# Reshaping a minibinder against a Burkholderiales HIT domain protein

A leucine near the end of the chain offers a hydrophobic foothold on a HIT domain-containing protein from Burkholderiales, the target of this study. The site around it is mostly helical, with small alanines and valines bordered by glutamates and arginines. Nothing was tested at the bench: every structure and every outcome below was computed.

Target sequence: MIKSPNCPLCETDGGELVWMGDRARLILVEHDRFPGFCRIVWNDHVAELSDLDEGDQAWLMRLVARVERVVREVMTPDKVNLAAFGNMVPHLHWHIIPRYRWDTHFPEAIWAAPQRAADAVRVRELASRLPALRTALALVEAGDA

Starting binder: DEDDEIDEAYYMVALRVLKRFKKEDSPDAKQLKKFAEDLIKAYKKGDKEGVAEYFSKLAKLISDLNSQ

Structure prediction before any mutation:
Amino acid sequence: MIKSPNCPLCETDGGELVWMGDRARLILVEHDRFPGFCRIVWNDHVAELSDLDEGDQAWLMRLVARVERVVREVMTPDKVNLAAFGNMVPHLHWHIIPRYRWDTHFPEAIWAAPQRAADAVRVRELASRLPALRTALALVEAGDA
Amino acid sequence: DEDDEIDEAYYMVALRVLKRFKKEDSPDAKQLKKFAEDLIKAYKKGDKEGVAEYFSKLAKLISDLNSQ
């Protein structure tokens, strides 16, 4: 396993660990406004998707799509946002974020300025699905384990 | 109906378990499928307490297997 000193994704799981595979892990992000926010974190310290060989690139993107499908089925979002930034933590990870037209930021990214107040009732209803989401995500096959 | 989405999410987990373990016959796989079947029966009866009970057992067993 390749690690880099002072990288928080090398030193910790990066959130609530749902699933640990040989190459990547799946994290639930605790977020008070975006229940169902997940990350797929590459286990080795690799900065960019294209640093992986082509087989690993394809495998990772298939895993992203499988996780997105589960998020869509359980959380019933209006859209899913997929992003790999890495400006703060240059360790390859994908954000998978269920989005709703009523959320605080729609149509903007969750890192932009909020567009409206939180709808606490709807957020609470979504949060009640998190046990189902966690369990469904735990069943996602990594593929060629 | 607001409650249908919450109950349906747990029913969908049971369906995923049955699909995932369809070809597996280990004692744990058999137990998971039994919990999933019981959850589905509870869901179809509108038995919210039964859904919660069987989901809890199913989730715990999955968690225990992933810890191995």

The 68-residue binder met the site with its first and third helices. Its Phe21 and Ile62 rested on that leucine, the target's Leu139, while its Tyr10, Val13 and Phe55 covered the stretch from Pro131 to Thr135. Binder residues Glu5, Arg16 and Arg20 formed salt bridges with the target's Arg129, Glu73 and Glu141, respectively.

Each candidate was built from the running best and compared with it, beginning with the starting design. All replacements are in the binder.

## Glu2→Tyr + Arg16→Trp

In the binder's first helix, Glu2 lay near the like charge of the target's Glu125, and Arg16 paired with the target's Glu73. What these replacements did to predicted binding was weaken it, so the starting design stayed.

Tyr2 packed on Glu125 and hydrogen-bonded to the target's Arg124, while Trp16 lay against the target's Val70, Glu73 and Ala136. The salt bridge was gone, as was a hydrogen bond from binder Tyr10 to the backbone of target Ser128. The added aromatic packing apparently did not repay these losses.

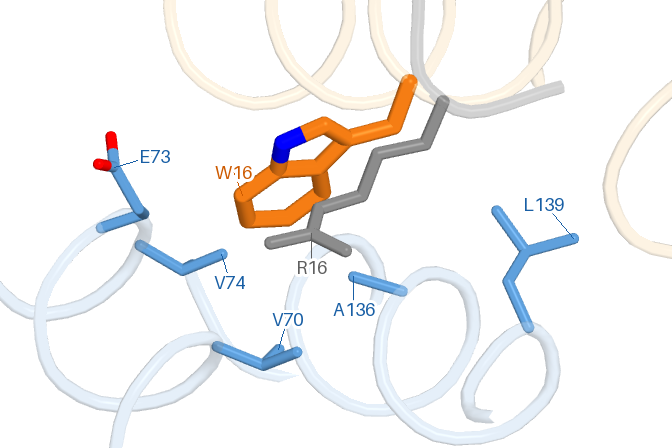
Arg16→Trp beside the target's Val70, Glu73 and Ala136, with the old side chain gray, the new one orange and target residues blue. Only one of the repeated predictions is pictured each time, with dashes for its possible hydrogen bonds; a bond that most other predictions lack is treated as absent in the text.

## Glu8→Arg + Ile62→Thr

Glu8, in the first helix, had no lasting contact with the target, and Ile62, in the third, touched the target's Leu139. Checked in silico, the pair looked like a large upgrade and became the running best.

Arg8 hydrogen-bonded to the backbone of the target's Glu73 and Val74, despite the nearby positive charge of Arg129. Backbone carbonyls are good partners for arginine's long, donor-rich side chain. Thr62 kept Leu139 and also reached the target's Thr135. Elsewhere, binder Ile6, Met12 and Arg16 settled against the target's Ser128, Glu73 and Val70, respectively, while Tyr10 lost its hydrogen bond. The new backbone anchor was a plausible source of the gain, but either replacement could have contributed.

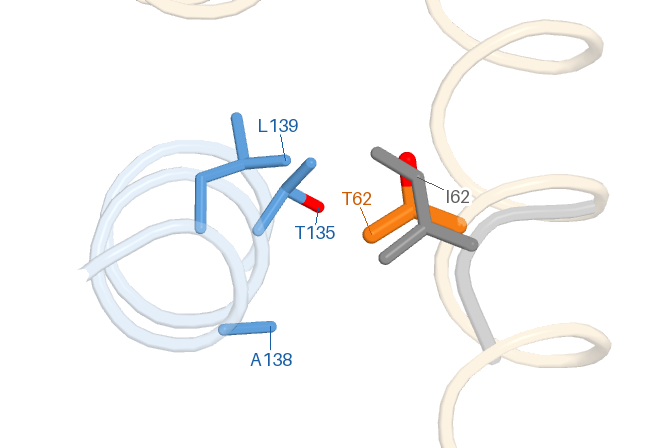
Ile62→Thr with the target's Thr135, Ala138 and Leu139.

## Val17→Ala + Asn66→Ala

Val17, in the first helix, packed on the target's Leu139, and Asn66, late in the third, only grazed the target's Val18 and Ala138. Predicted affinity after the two truncations was essentially unchanged, and the running best stood.

Both alanines made only faint contact. Binder Phe21 left Leu139, while binder Ala59 closed in on the target's Thr135. Some packing around the leucine thus seemed dispensable, perhaps because it was made up nearby.

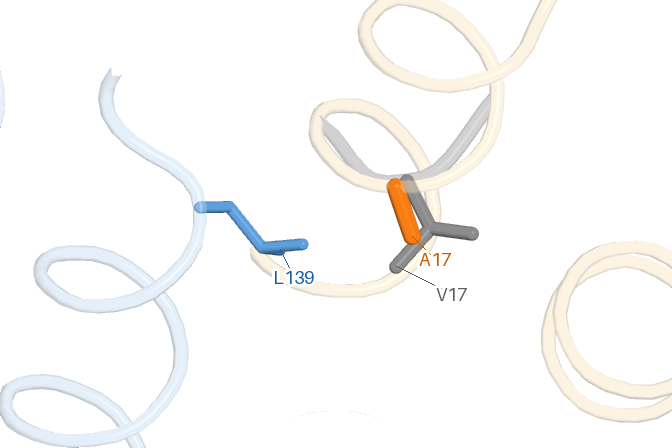
Val17→Ala next to the target's Leu139.

## Arg20→Leu + Ala59→Gly

Arg20 of the first helix lay along the target's Glu141 and paired with its charge, while Ala59 of the third brushed the target's Thr135. With both replacements applied, modelled binding fell steeply, and they were discarded.

Leu20 packed on the target's Leu139 but could not form the salt bridge, and Gly59 remained marginal. Binder Met12 and Arg16 also lost their packing. The missing charge pair may have been costly, and glycine's flexibility may have loosened the helix.

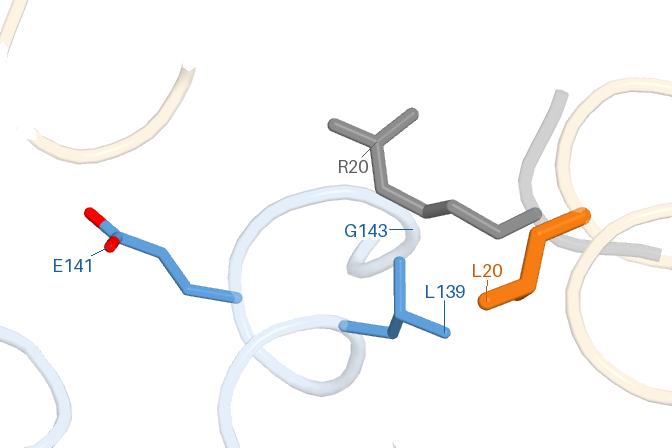
Arg20→Leu with the target's Leu139, Glu141 and Gly143.

## Arg20→Phe + Phe21→Met

Binder Arg20 bridged to the target's Glu141, and its neighbor Phe21 rested on the target's Leu139. The computed effect of replacing them was to weaken binding, leaving the running best in place.

Neither new side chain held a contact. Binder Thr62 slipped off Leu139, and Arg16 off the target's Val70. Both hydrophobic residues tried at position 20 came in weaker candidates, suggesting that this acidic edge preferred a positive partner.

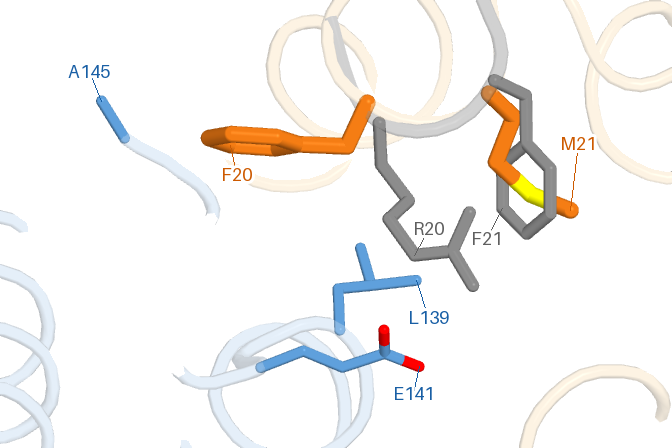
Arg20→Phe + Phe21→Met near the target's Leu139, Glu141 and Ala145.

## Glu5→Tyr + Ala59→Thr

Glu5, early in the first helix, packed and formed a salt bridge with the target's Arg129, while Ala59 sat just within reach of the target's Thr135. In silico this candidate looked like a downgrade, and it was not kept.

Tyr5 packed on the target's Glu125 and Arg129, and Thr59 hydrogen-bonded to Thr135. However, the salt bridge disappeared, and binder Arg8 lost its bond to the backbone of target Val74. The new contacts were probably a poor trade for those polar links.

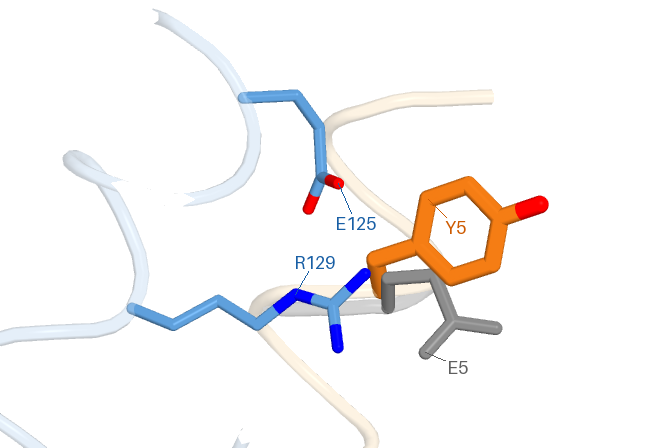
Glu5→Tyr with the target's Glu125 and Arg129.

## Ile6→His + Ala59→Thr

Ile6 of the first helix rested on the target's Ser128, and Ala59 skimmed the target's Thr135. Predicted affinity after these replacements was sharply reduced, and both were dropped.

His6 added a hydrogen bond to the Ser128 backbone, and Thr59 again bonded to Thr135. Meanwhile, binder Arg8 lost its bond to target Val74, Glu5 stopped packing on target Arg129, and Thr62 left Thr135. The Val74 bond vanished in both candidates carrying Thr59, hinting that this larger residue shifted the binder. Extra hydrogen bonds need not help if they displace existing contacts.

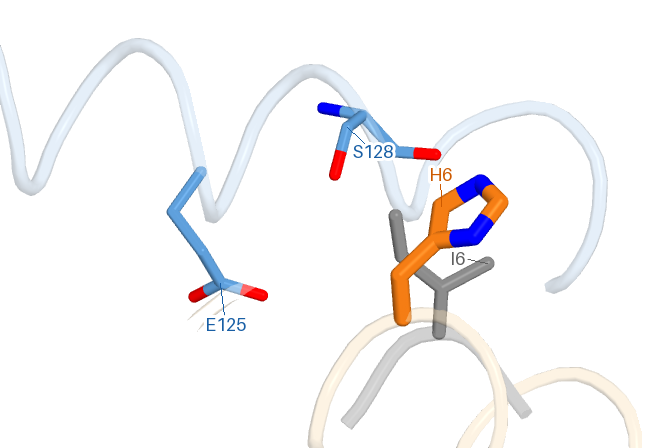
Ile6→His beside the target's Glu125 and Ser128.

## Arg8→Phe + Val17→Gln

Binder Arg8 held the backbone of the target's Glu73 and Val74, and Val17 touched the target's Leu139. When both were replaced, predicted binding dropped heavily, and the running best was retained.

The candidate had no reliable docked arrangement, so its contacts could not be read. Chemically, phenylalanine cannot donate arginine's hydrogen bonds, and glutamine would bring a polar amide against a leucine. Either might have hurt.

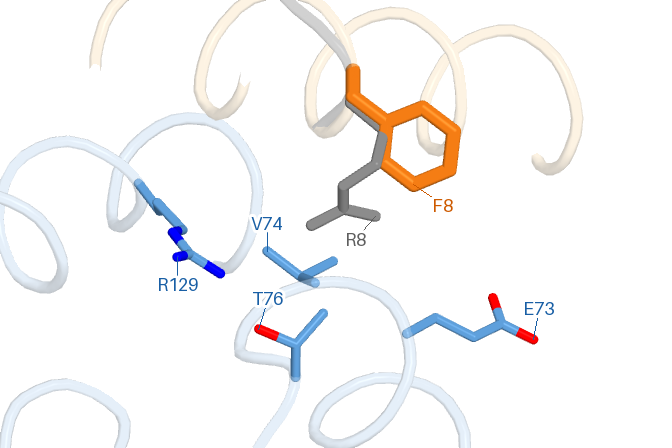
Arg8→Phe laid onto the earlier design's pose, with the target's Glu73, Val74, Thr76 and Arg129.

## Leu58→His + Asn66→Met

Both third-helix residues were peripheral, Leu58 glancing off the target's Thr135 and Asn66 off its Val18 and Ala138. What the pair did to modelled binding was weaken it greatly, so it was set aside.

Met66 gained packing on the target's Ala138 and Leu139, His58 stayed peripheral, and binder Arg16 left the target's Val70. These contacts hardly explained so large a decline. Possibly a polar histidine at position 58 disturbed the binder's own packing.

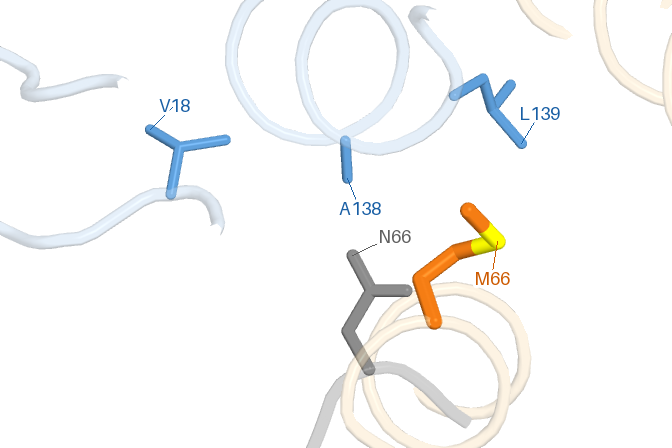
Asn66→Met with the target's Val18, Ala138 and Leu139.

## Arg8→Thr + Val17→Thr

Binder Arg8 reached the target's backbone at Glu73 and Val74, while Val17 met the target's Leu139. Checked computationally, the two threonines looked like a major downgrade and were not carried forward.

Thr8 found no steady partner, and Thr17 scarcely reached Leu139. Binder Tyr10 regained its hydrogen bond to target Ser128, but Glu2, Ile6 and Arg16 all lost packing along the first helix. Since alanine had been tolerated at position 17, the likelier causes were the unreplaced anchor at position 8 or the added polarity at 17.

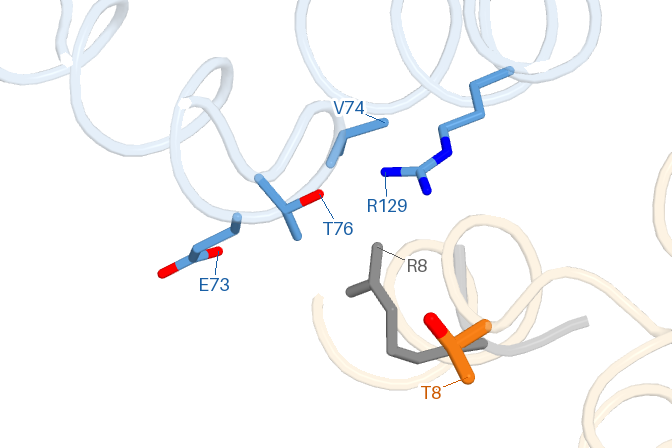
Arg8→Thr with the target's Glu73, Val74, Thr76 and Arg129.

## Ile6→Val + Arg16→Val

Binder Ile6 lay on the target's Ser128, and Arg16 both packed on the target's Val70 and paired with its Glu73. Computed affinity with the two valines was about the same, so the running best did not change.

Val6 kept the Ser128 contact, and Val16 packed on the target's Leu139 instead of the old partners. Binder Glu5 gained packing on target Glu125, and binder Glu24 came near the like-charged target Glu141. The Glu73 salt bridge therefore appeared replaceable, and its loss alone probably did not explain the earlier Trp16 candidate.

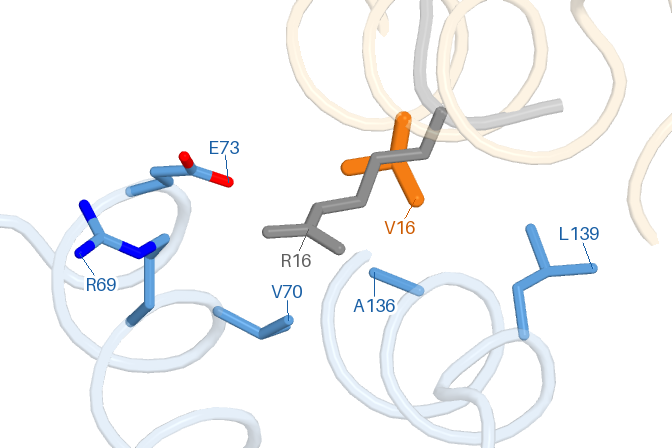
Arg16→Val among the target's Arg69, Val70, Glu73, Ala136 and Leu139.

## Arg8→Leu + Phe55→Lys

Binder Arg8 bonded to the target's Glu73 and Val74 backbone, and Phe55, in the third helix, covered the target's Pro131, Ala132 and Thr135. Once these replacements were applied, predicted binding went far down, and they were rejected.

No trustworthy pose emerged. Leucine offers no side-chain hydrogen bonds, and lysine would place a charge on a largely nonpolar patch, so two supports may have failed together.

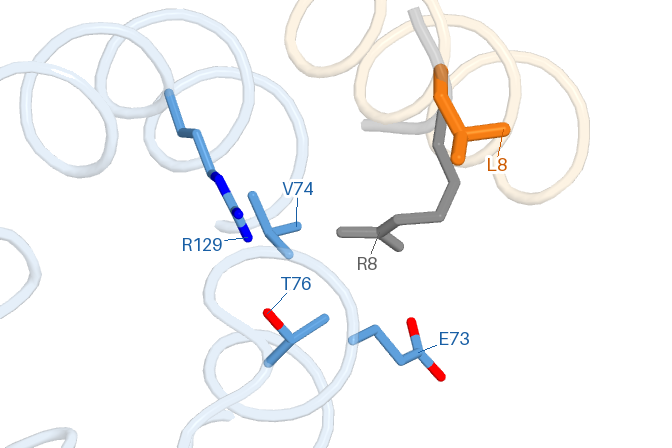
Arg8→Leu near the target's Glu73, Val74, Thr76 and Arg129.

## Phe55→Ile + Thr62→Tyr

On the binder's third helix, Phe55 spanned the target's Pro131, Ala132 and Thr135, and Thr62 fitted against its Thr135 and Leu139. The predicted effect was a severe weakening of binding, and the running best remained.

Again the binder could not be placed with confidence. Isoleucine is hydrophobic but lacks the ring's broad face, and tyrosine may have been too bulky for a spot that had accommodated isoleucine and threonine.

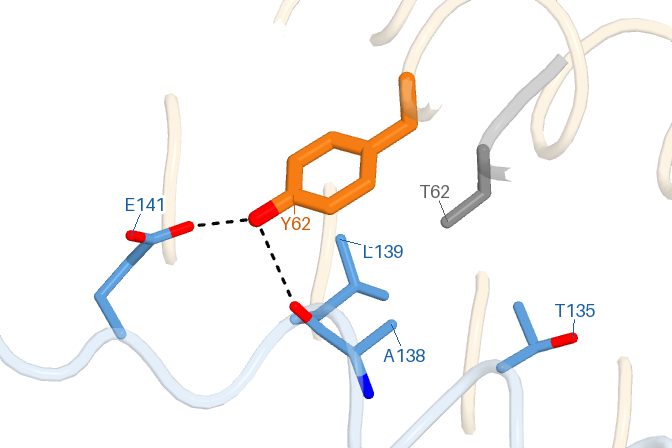
Thr62→Tyr with the target's Thr135, Ala138, Leu139 and Glu141.

## Tyr10→Phe + Val13→Ile

Tyr10 and Val13, a turn apart in the first helix, both packed on the target's Ala132, with Val13 also touching Thr135. In silico the pair looked like a steep downgrade and was abandoned.

The model settled on no dependable pose, although only a hydroxyl had been removed and a methyl added. Val13 faced small target residues and may have had no room to grow, but a role for the tyrosine hydroxyl could not be excluded.

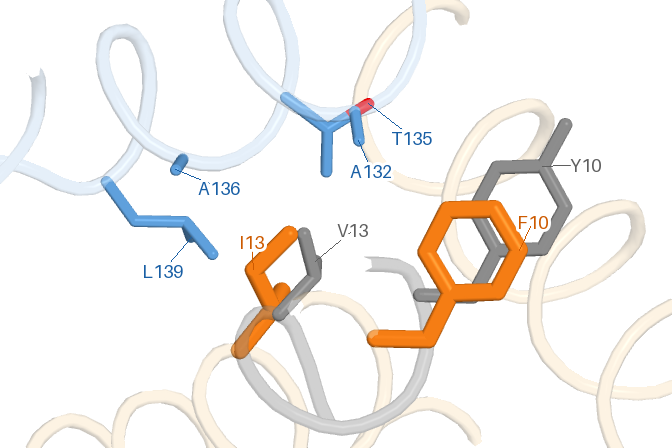
Tyr10→Phe + Val13→Ile with the target's Ala132, Thr135, Ala136 and Leu139.

## Arg8→Asn + Ala9→Leu

Binder Arg8 gripped the backbone of the target's Glu73 and Val74, while the adjacent Ala9 made only slight contact with the target's Val74 and Ala132. Predicted affinity afterward was roughly unchanged, and the running best was kept.

Asn8 had no stable contact, but Leu9 packed among the target's Val74, Arg129 and Ala132. Binder Ile6 also reached Arg129 and Asn66 bonded to the backbone of target Val18, while Glu5 and Arg16 lost some packing. This was the only candidate to give up Arg8 without a predicted penalty, suggesting that hydrophobic filling next door could compensate.

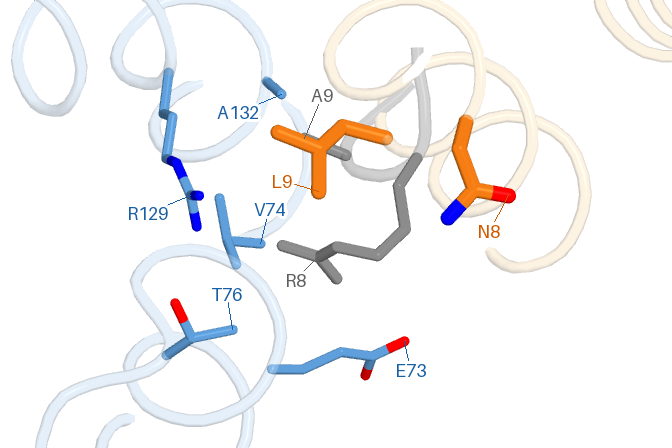
Arg8→Asn + Ala9→Leu with the target's Glu73, Val74, Thr76, Arg129 and Ala132.

## Ile6→Val + Leu58→Ile

Binder Ile6 packed on the target's Ser128, and Leu58 lay at the fringe of the target's Thr135. With these replacements applied, predicted binding went up, and the candidate became the running best.

Val6 and Ile58 touched the target much as their predecessors had, so the contacts did not account for the gain. A subtle change in the binder's own packing was one possibility. Val6 had also appeared in a neutral candidate, but neither replacement was tested alone.

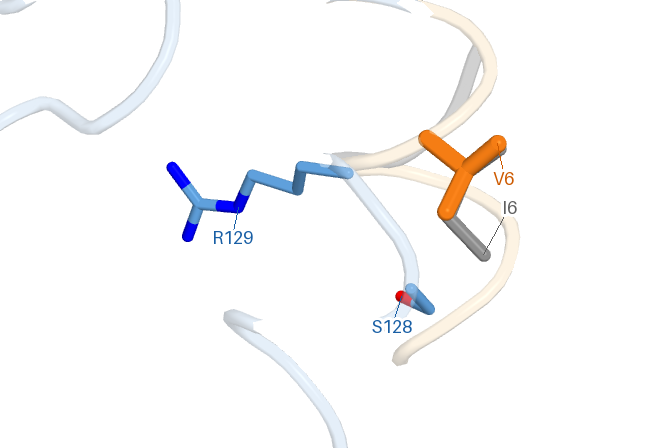
Ile6→Val beside the target's Ser128 and Arg129.

## The final design

The best design overall carried Ile6→Val + Glu8→Arg + Leu58→Ile + Ile62→Thr. It had a confidently modelled interface and was predicted to bind far better than the start.

Final binder: DEDDEVDRAYYMVALRVLKRFKKEDSPDAKQLKKFAEDLIKAYKKGDKEGVAEYFSKIAKLTSDLNSQ

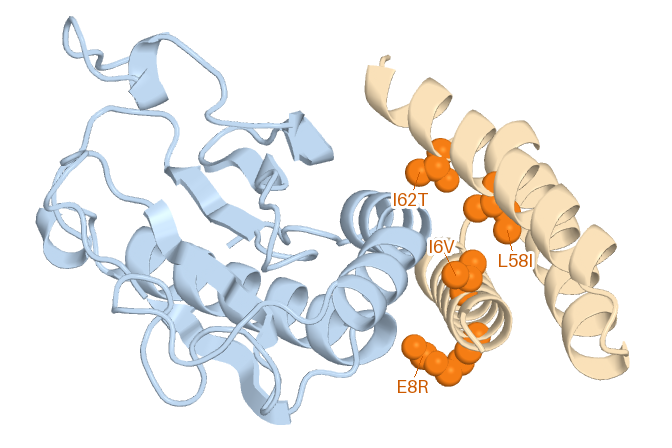
The whole final complex, with the target pale blue, the binder pale orange and the side chains that differ from the start as orange spheres.

## What this target wants from a binder

Because replacements came in pairs, these preferences are inferences. The predictions favored a close-fitting, largely nonpolar center, with binder Tyr10, Val13 and Phe55 over the target's Pro131, Ala132 and Thr135. Around the target's Leu139, they favored a small nonpolar residue at binder position 17 and a compact threonine at 62, with Phe21 adding a less essential contact. Valine at 6 and isoleucine at 58 completed the best combination.

At the edges, the predictions favored binder Arg8 against the backbone of the target's Glu73 and Val74, binder Glu5 opposite Arg129, and binder Arg20 opposite Glu141. Arg16 was more negotiable, and Arg8 was spared without cost only alongside Leu9.

The predictions argued against extra bulk at binder positions 13 and 62, polar residues at 17 and 58, histidine at 6, loss of the ring at 55, and glycine or threonine in place of Ala59. They also disfavored trading the salt bridges at positions 5 and 20 for hydrophobic packing.